# Fitting a nanobody to a Shewanellaceae recombinase

This site on a Shewanellaceae recombinase poses a mixed chemical problem. Aromatic and aliphatic side chains, on helices and an adjoining loop, lie among carboxylates and lysines. A binder has to cover the greasy surface without stranding the charged groups beside it.

Target sequence: MIEEELTEQQLENLKEENDSLLKEFEEWLLATGLKQTTVNTHVSNVEFFVNDYLLAYDGVRPEDGIDEISYFMGSWFIRKALWASIGSLKSNAASFKKFYTFLYEKGLIGSEDLETLKQTIKLGMTDWLDELEDCDSLSDDFF

Starting nanobody: DVQLVESGGGLVQPGGSLRLSCAASESSISLYAMAWYRQGPGEQRELVAVILTSGSTEYADSVKGRFTISRDNAKNMVYLLMSNLRPEDTAVYYCNRFGGTPWGQGTQVTVSS

A model of the two together, with the target as the first chain:
């Protein structure tokens, strides 16, 4: 069997699936009573991760993305995203916990996967924030 | 692999404007965040602007308010509209997938009186 590299059509189909899933996620978040602006932030954070990172680089599906969280948060996002900040890292963390809880409730991941996601964030966050501070070279964040 | 060709650079006076174009071929850009980078003489290449697959944009502080990135997925094009140009904007400008390699030839922008 040839190692399958995804065709452009397959990637387009995956993007359509991601966009549909993101719409369902938006609805799920609204059902929890969050303000639309807060919902928009969570959806935008997850959309960037699943479409602009997971899909774009390796064609990885959202339910298979938990293993990518540590590198995304601790390295790629910090170095690549113009908006990377203490606030956006914490915002991403909150969004990913909600998103993977949503996937668990849909039956797309199991409880072990959800726990792995939560532990990855819990154990990694301090190091990720320290890495961000090092990149900012003693940022004058009080300005 | 998508192939990217930058154009639209040139010599312009301070305060002037230029529109850079990035023509993509071989593959669609619709699935990717796209970005403009620049490299001045003796400097590291730096990110200037990014446009996400959602259409959302972000800019380096040095160009915010003066530059506008846009995309036309149907034409497979990315653009950078540069206004109120300054001598420090002088650089070779490159288009790429956000975070992507390899690099094209770029297009030279020179801001000089």
């Amino acid at each position: 069997m040839i190692e399958e590299e995804l065709t452009e059509q397959q990637l387009e189909n995956l993007k359509e699936e991601n966009d549909s899933l993101l719409k369902e996620f938006e609805e799920w978040l609204l059902a929890t009573g969050l303000k639309q602006t807060t919902v928009n932030t969570h959806v935008s954070n997850v959309e960037f991760f699943v479409n602009d990172y997971l899909l774009a680089y390796d064609g990885v599906r959202p339910e298979d993305g938990i293993d990518e969280i540590s590198y995304f948060m601790g390295s790629w996002f910090i170095r690549k995203a113009l908006w990377a900040s203490i606030g956006s890292l914490k915002s991403n963390a909150a969004s990913f916990k909600k998103f993977y809880t949503f996937l668990y409730e849909k039956g797309l991941i199991g409880s072990e996967d959800l726990e792995t996601l939560k532990q990855t964030i819990k154990l990694g966050m301090t190091d990720w924030l320290d890495e961000l501070e090092d990149c900012d070279s003693l940022s004058d964040d009080f300005f | 692999d998508v192939q990217l060709v930058e154009s639209g650079g040139g010599l312009v006076q301070p305060g002037g404007s230029l529109r850079l174009s990035c023509a993509a071929s071989e593959s669609s850009i619709s699935l990717y965040a796209m970005a403009w980078y620049r490299q001045g003489p003796g400097e590291q290449r730096e990110l200037v602007a990014v446009i996400l697959t959602s259409g959302s944009t972000e800019y380096a502080d040095s160009v915010k308010g003066r530059f506008t990135i846009s995309r036309d997925n149907a034409k497979n094009m990315v653009y950078l509209l540069m206004s109120n140009l300054r001598p420090e904007d002088t650089a070779v400008y490159y288009c790429n997938r956000f975070g992507g390699t390899p690099w094209g030839q770029g297009t030279q922008v020179t801001v000089s009186s």

Numbering runs sequentially along each chain and follows no antibody scheme. Structures and outcomes alike are computed rather than measured, so each change in binding is a model's judgment of the predicted interface. Every mutant is compared with the parent, the best design up to that point.

## CDR2 and CDR1 on the target's helices

The first swap is L52->I in the binder's CDR2, where leucine packs against the target's F48 and W83. It probably leaves the binder holding the target less tightly. The model cannot place the mutant with confidence, so there are no contacts to read. Since the two residues are isomers, I suspect that shape matters here. The parent keeps L52.

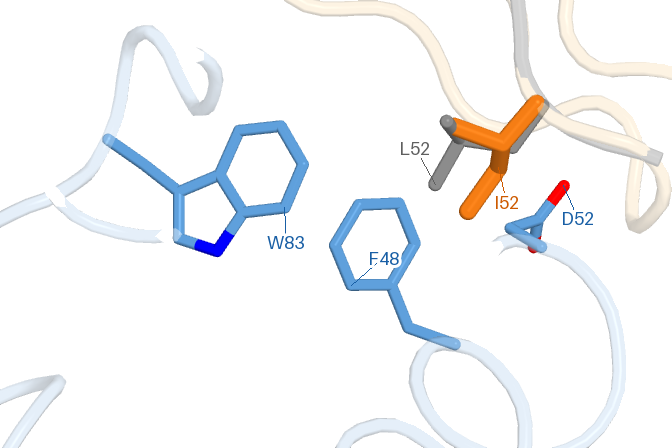
The L52->I swap beside the target's F48, D52 and W83, with the old side chain gray, the new one orange and target residues blue. In every panel, a dashed line is a polar contact in that particular model; a bond that most other predictions lack is treated as absent in the text.

In CDR1, Y32->Q replaces a ring that rests on the target's A56. Binding-wise, this mutant is predicted to be impaired. It also lacks a reliable pose, but a flexible amide may cover an alanine methyl less well than a flat ring does. Y32 stays.

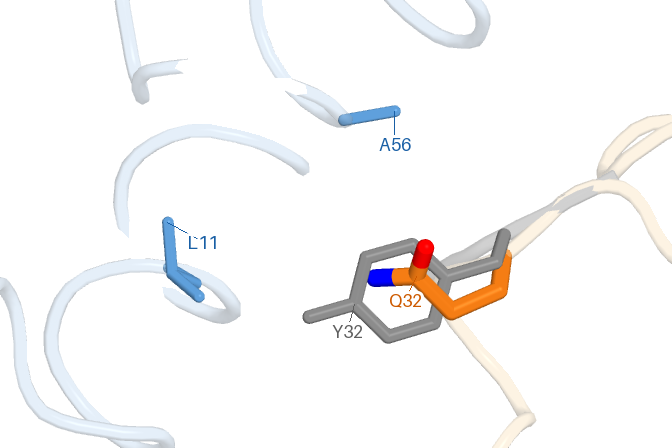
Y32->Q with the target's L11 and A56.

Nearby, S30->Y enlarges a binder serine that only grazes the target's E12. Against the parent, it likely wins on binding. Tyrosine both packs against E12 and hydrogen-bonds to it, apparently supplying reach that serine lacks. Y30 is carried forward.

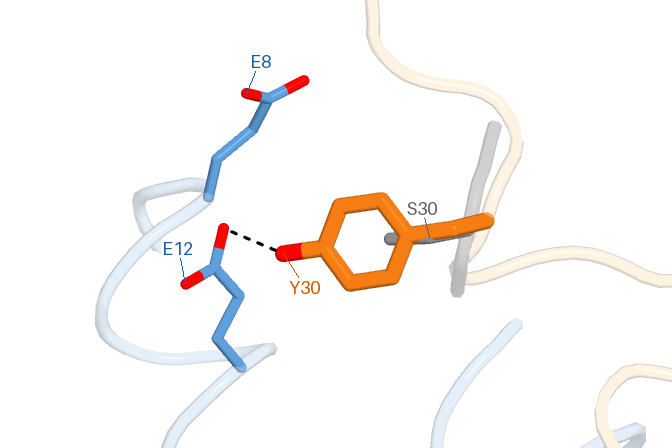
S30->Y with the target's E8 and E12.

## Around the aromatic patch

The binder's F98, in CDR3, lies against the target's F48, W76 and K80, and has a backbone hydrogen bond to Y57. With F98->W, predicted affinity is diminished. The indole keeps those packing partners and adds A81 and W83, but the bond to Y57 disappears. The larger ring may displace the backbone, at a cost that extra contact does not repay. F98 stays.

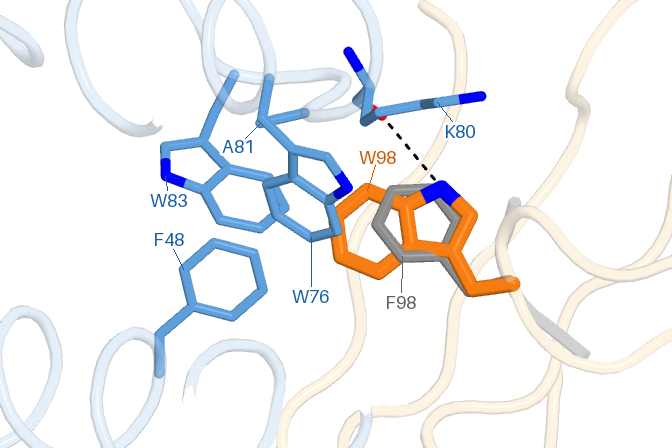
F98->W among the target's F48, W76, K80, A81 and W83.

E58->H changes a CDR2 glutamate that packs on the target's loop residues L82 and W83. The swap probably tightens the binder's grip. Histidine touches the same residues, so the contacts alone do not explain the gain, though a largely neutral ring plausibly suits leucine and tryptophan better than a carboxylate does. H58 joins Y30 in the parent.

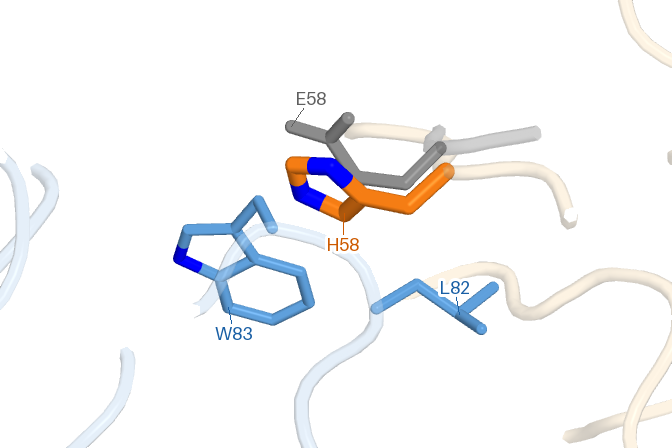
E58->H against the target's L82 and W83.

A33->R puts a long cation in CDR1, where alanine just brushes the target's D52. Predicted binding is severely impaired. No trustworthy pose emerges. A salt bridge looks attractive on paper, but my guess is that there is too little room for arginine. A33 is kept.

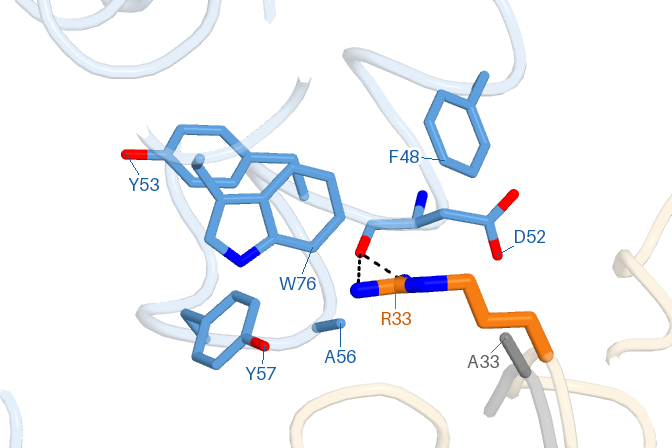
A33->R with the target's F48, D52, Y53, A56, Y57 and W76.

L52->M returns to the binder leucine that sits on the target's F48 and W83. Against the parent, it likely loses by a wide margin. Once again the model finds no convincing placement, leaving the cause open. Hydrophobicity alone seems insufficient here, and L52 remains.

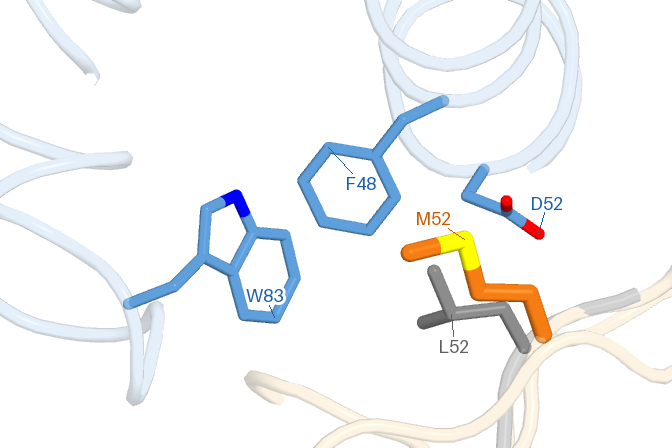
L52->M near the target's F48, D52 and W83.

## Along the CDR1 and CDR2 contacts

Y30->V shortens the binder's tyrosine, which in the current parent's model lies against the target's K15 rather than E12. Affinity is expected to fall. Valine packs on E12 but does not touch K15. Like the original serine it is short, which suggests that this position benefits from reach, perhaps helped by a polar tip. Y30 is retained.

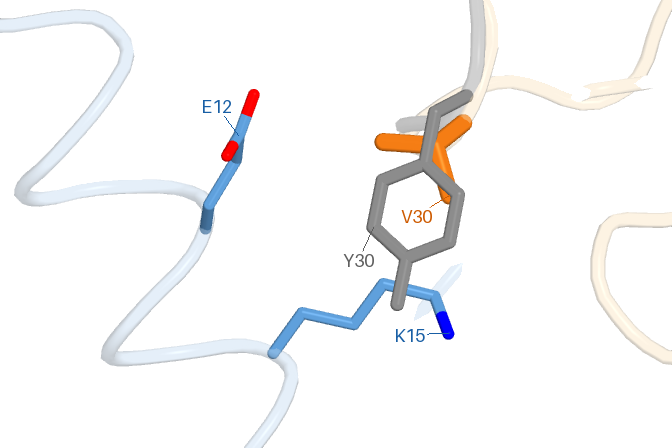
Y30->V with the target's E12 and K15.

H58->M exchanges the binder's ring on the target's L82 and W83 for a flexible thioether chain. This probably leaves the binder attached less tightly. Methionine keeps W83 but loses L82, and the binder's L52 also comes away from W83. Taken with the glutamate result, this suggests that histidine's flat shape matters as well as its charge state. H58 stays.

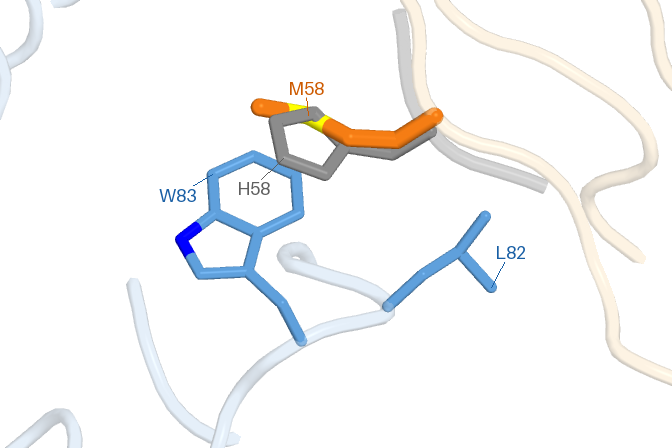
H58->M beside the target's L82 and W83.

L52->K brings a charge to the binder position that packs on the target's F48 and W83. Binding-wise, the mutant is predicted to be essentially unchanged. Lysine keeps both contacts, presumably through its methylenes, with the amine tolerated near the target's D52. The contacts do not tell us why lysine manages when isoleucine and methionine do not. The parent keeps leucine.

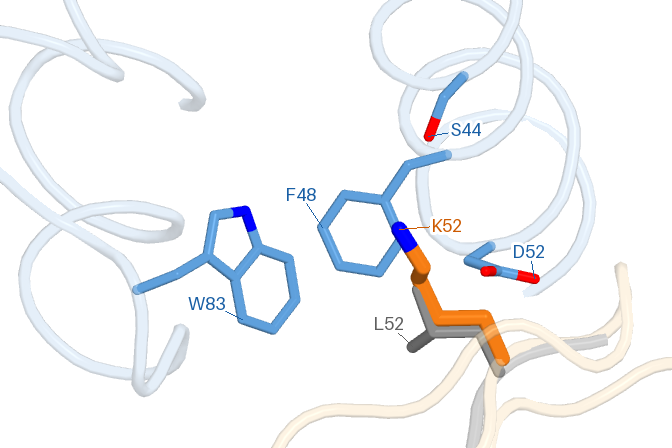
L52->K with the target's S44, F48, D52 and W83.

## CDR1 against the N-terminal helix

The binder's L31 nestles among the target's L11, E12 and K15. Against the parent, L31->W likely loses heavily. Tryptophan still meets L11 and E12 but gives up K15, so the broad indole may be unable to settle where leucine does. The swap is dropped.

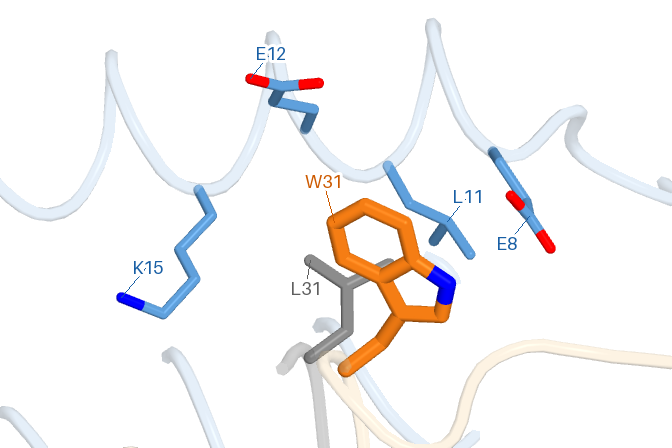
L31->W with the target's E8, L11, E12 and K15.

L31->G removes altogether the side chain that touches the target's L11, E12 and K15. Computed affinity is sharply diminished. The mutant has no dependable pose, and I would infer that it loses the packing while also loosening CDR1. Leucine stays.

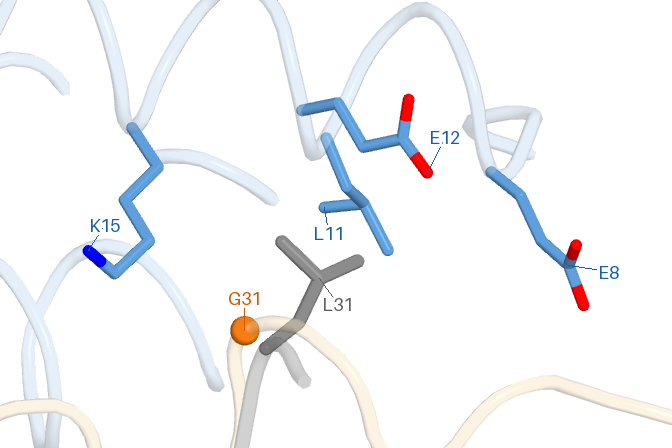
L31->G beside the target's E8, L11, E12 and K15.

L31->P offers the same stretch of target helix, L11, E12 and K15, a compact ring in place of leucine. It probably leaves the binder gripping far less tightly. The placement is again uncertain. Proline has little reach and restricts the backbone, and together the swaps at this position suggest a close requirement for leucine's size and shape. L31 is kept.

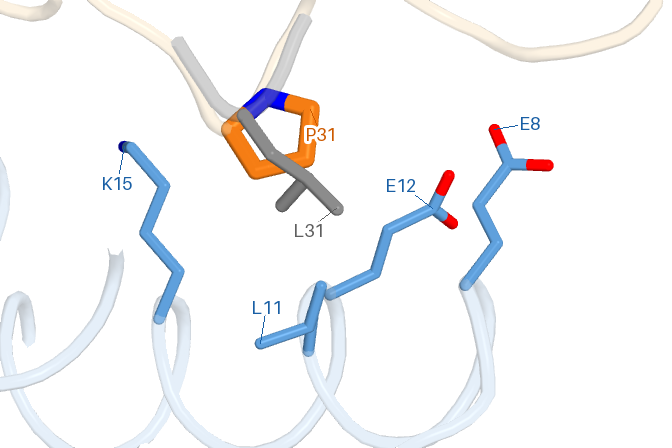
L31->P next to the target's E8, L11, E12 and K15.

## CDR3 and the rim

G99->T adds a side chain in CDR3, where glycine makes only glancing contact with the target's Y57 and K80. Predicted binding is greatly improved. Threonine packs on Y57 and makes a backbone hydrogen bond to it, while the binder's neighbouring F98 gains a backbone hydrogen bond to K80. The β-branched residue may steady the loop in a shape that presents its main chain to the target. T99 is carried forward.

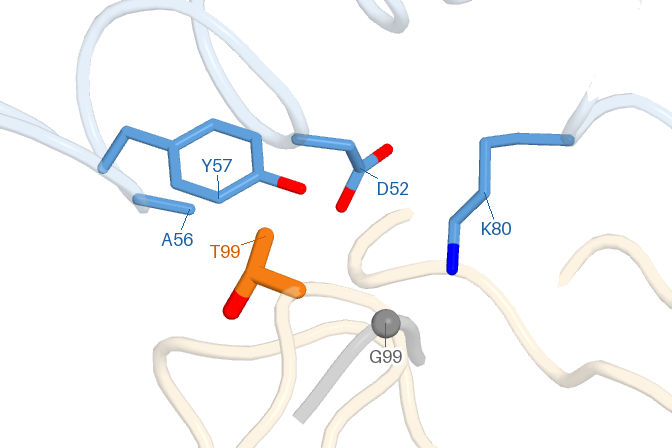
G99->T with the target's D52, A56, Y57 and K80.

S28->N alters a CDR1 residue with a backbone hydrogen bond to the target's E8. Against the parent, it likely ties. Asparagine packs on E8 and the hydrogen bond is no longer seen, which may be an even trade at the edge of the site. S28 stays.

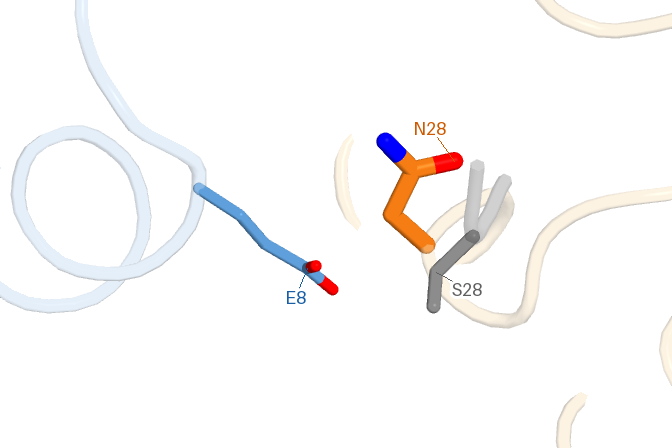
S28->N beside the target's E8.

T101->G trims a CDR3 residue that has no persistent contact with the target. Affinity is expected to remain about the same. Glycine makes no lasting contact either, consistent with a position outside the interface. The parent keeps T101.

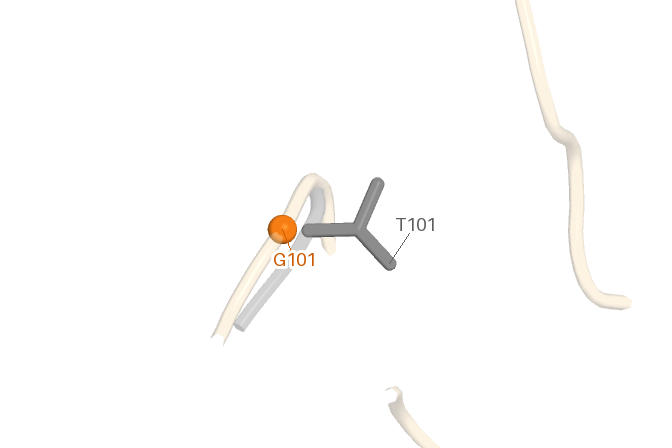
T101->G, with no target residue close enough to be drawn.

## The assembled interface

The best design carries S30->Y, E58->H and G99->T. It is predicted to bind far better than the starting nanobody, and its interface is modelled with confidence.

Final nanobody: DVQLVESGGGLVQPGGSLRLSCAASESSIYLYAMAWYRQGPGEQRELVAVILTSGSTHYADSVKGRFTISRDNAKNMVYLLMSNLRPEDTAVYYCNRFTGTPWGQGTQVTVSS

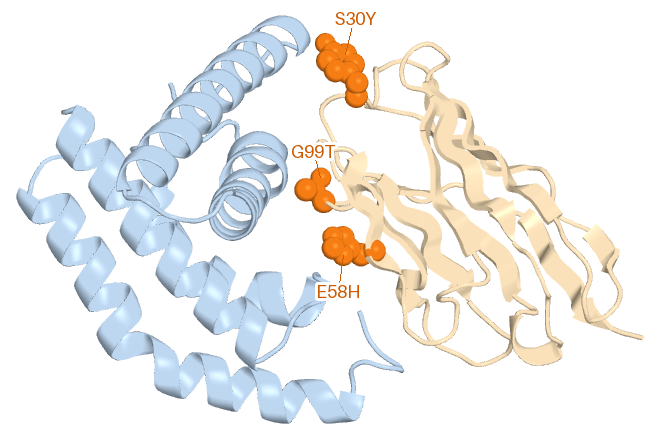
The final complex, with the target pale blue, the binder pale orange and side chains that differ from the start as orange spheres.

On the target's N-terminal helix, the predictions favor leucine at binder position 31, fitted among L11, E12 and K15. Beside it they favor tyrosine at 30, which in the final model packs on E12 and hydrogen-bonds to it. The binder's Y32 is best left covering the target's A56.

At the aromatic patch, they favor phenylalanine at binder position 98 against the target's F48, W76 and K80, leucine or lysine at 52 against F48 and W83, and histidine at 58 against L82 and W83. Threonine at 99 gives the largest predicted gain, with the CDR3 backbone bonding to the target's Y57 and K80. The binder's T53 hydrogen-bonds to the target's D52, and framework residues L47 and Q44 touch the target's L82 and F142, though no swap tests their importance.

The predictions argue against extra bulk at binder positions 31 and 98, arginine at 33, glycine or proline at 31, valine at 30, glutamine at 32, isoleucine or methionine at 52, and methionine at 58. Positions 28 and 101 appear more forgiving. Overall, the models favor keeping the close-fitting hydrophobic side chains and building out from small residues that only skim the target, where there is room to do so.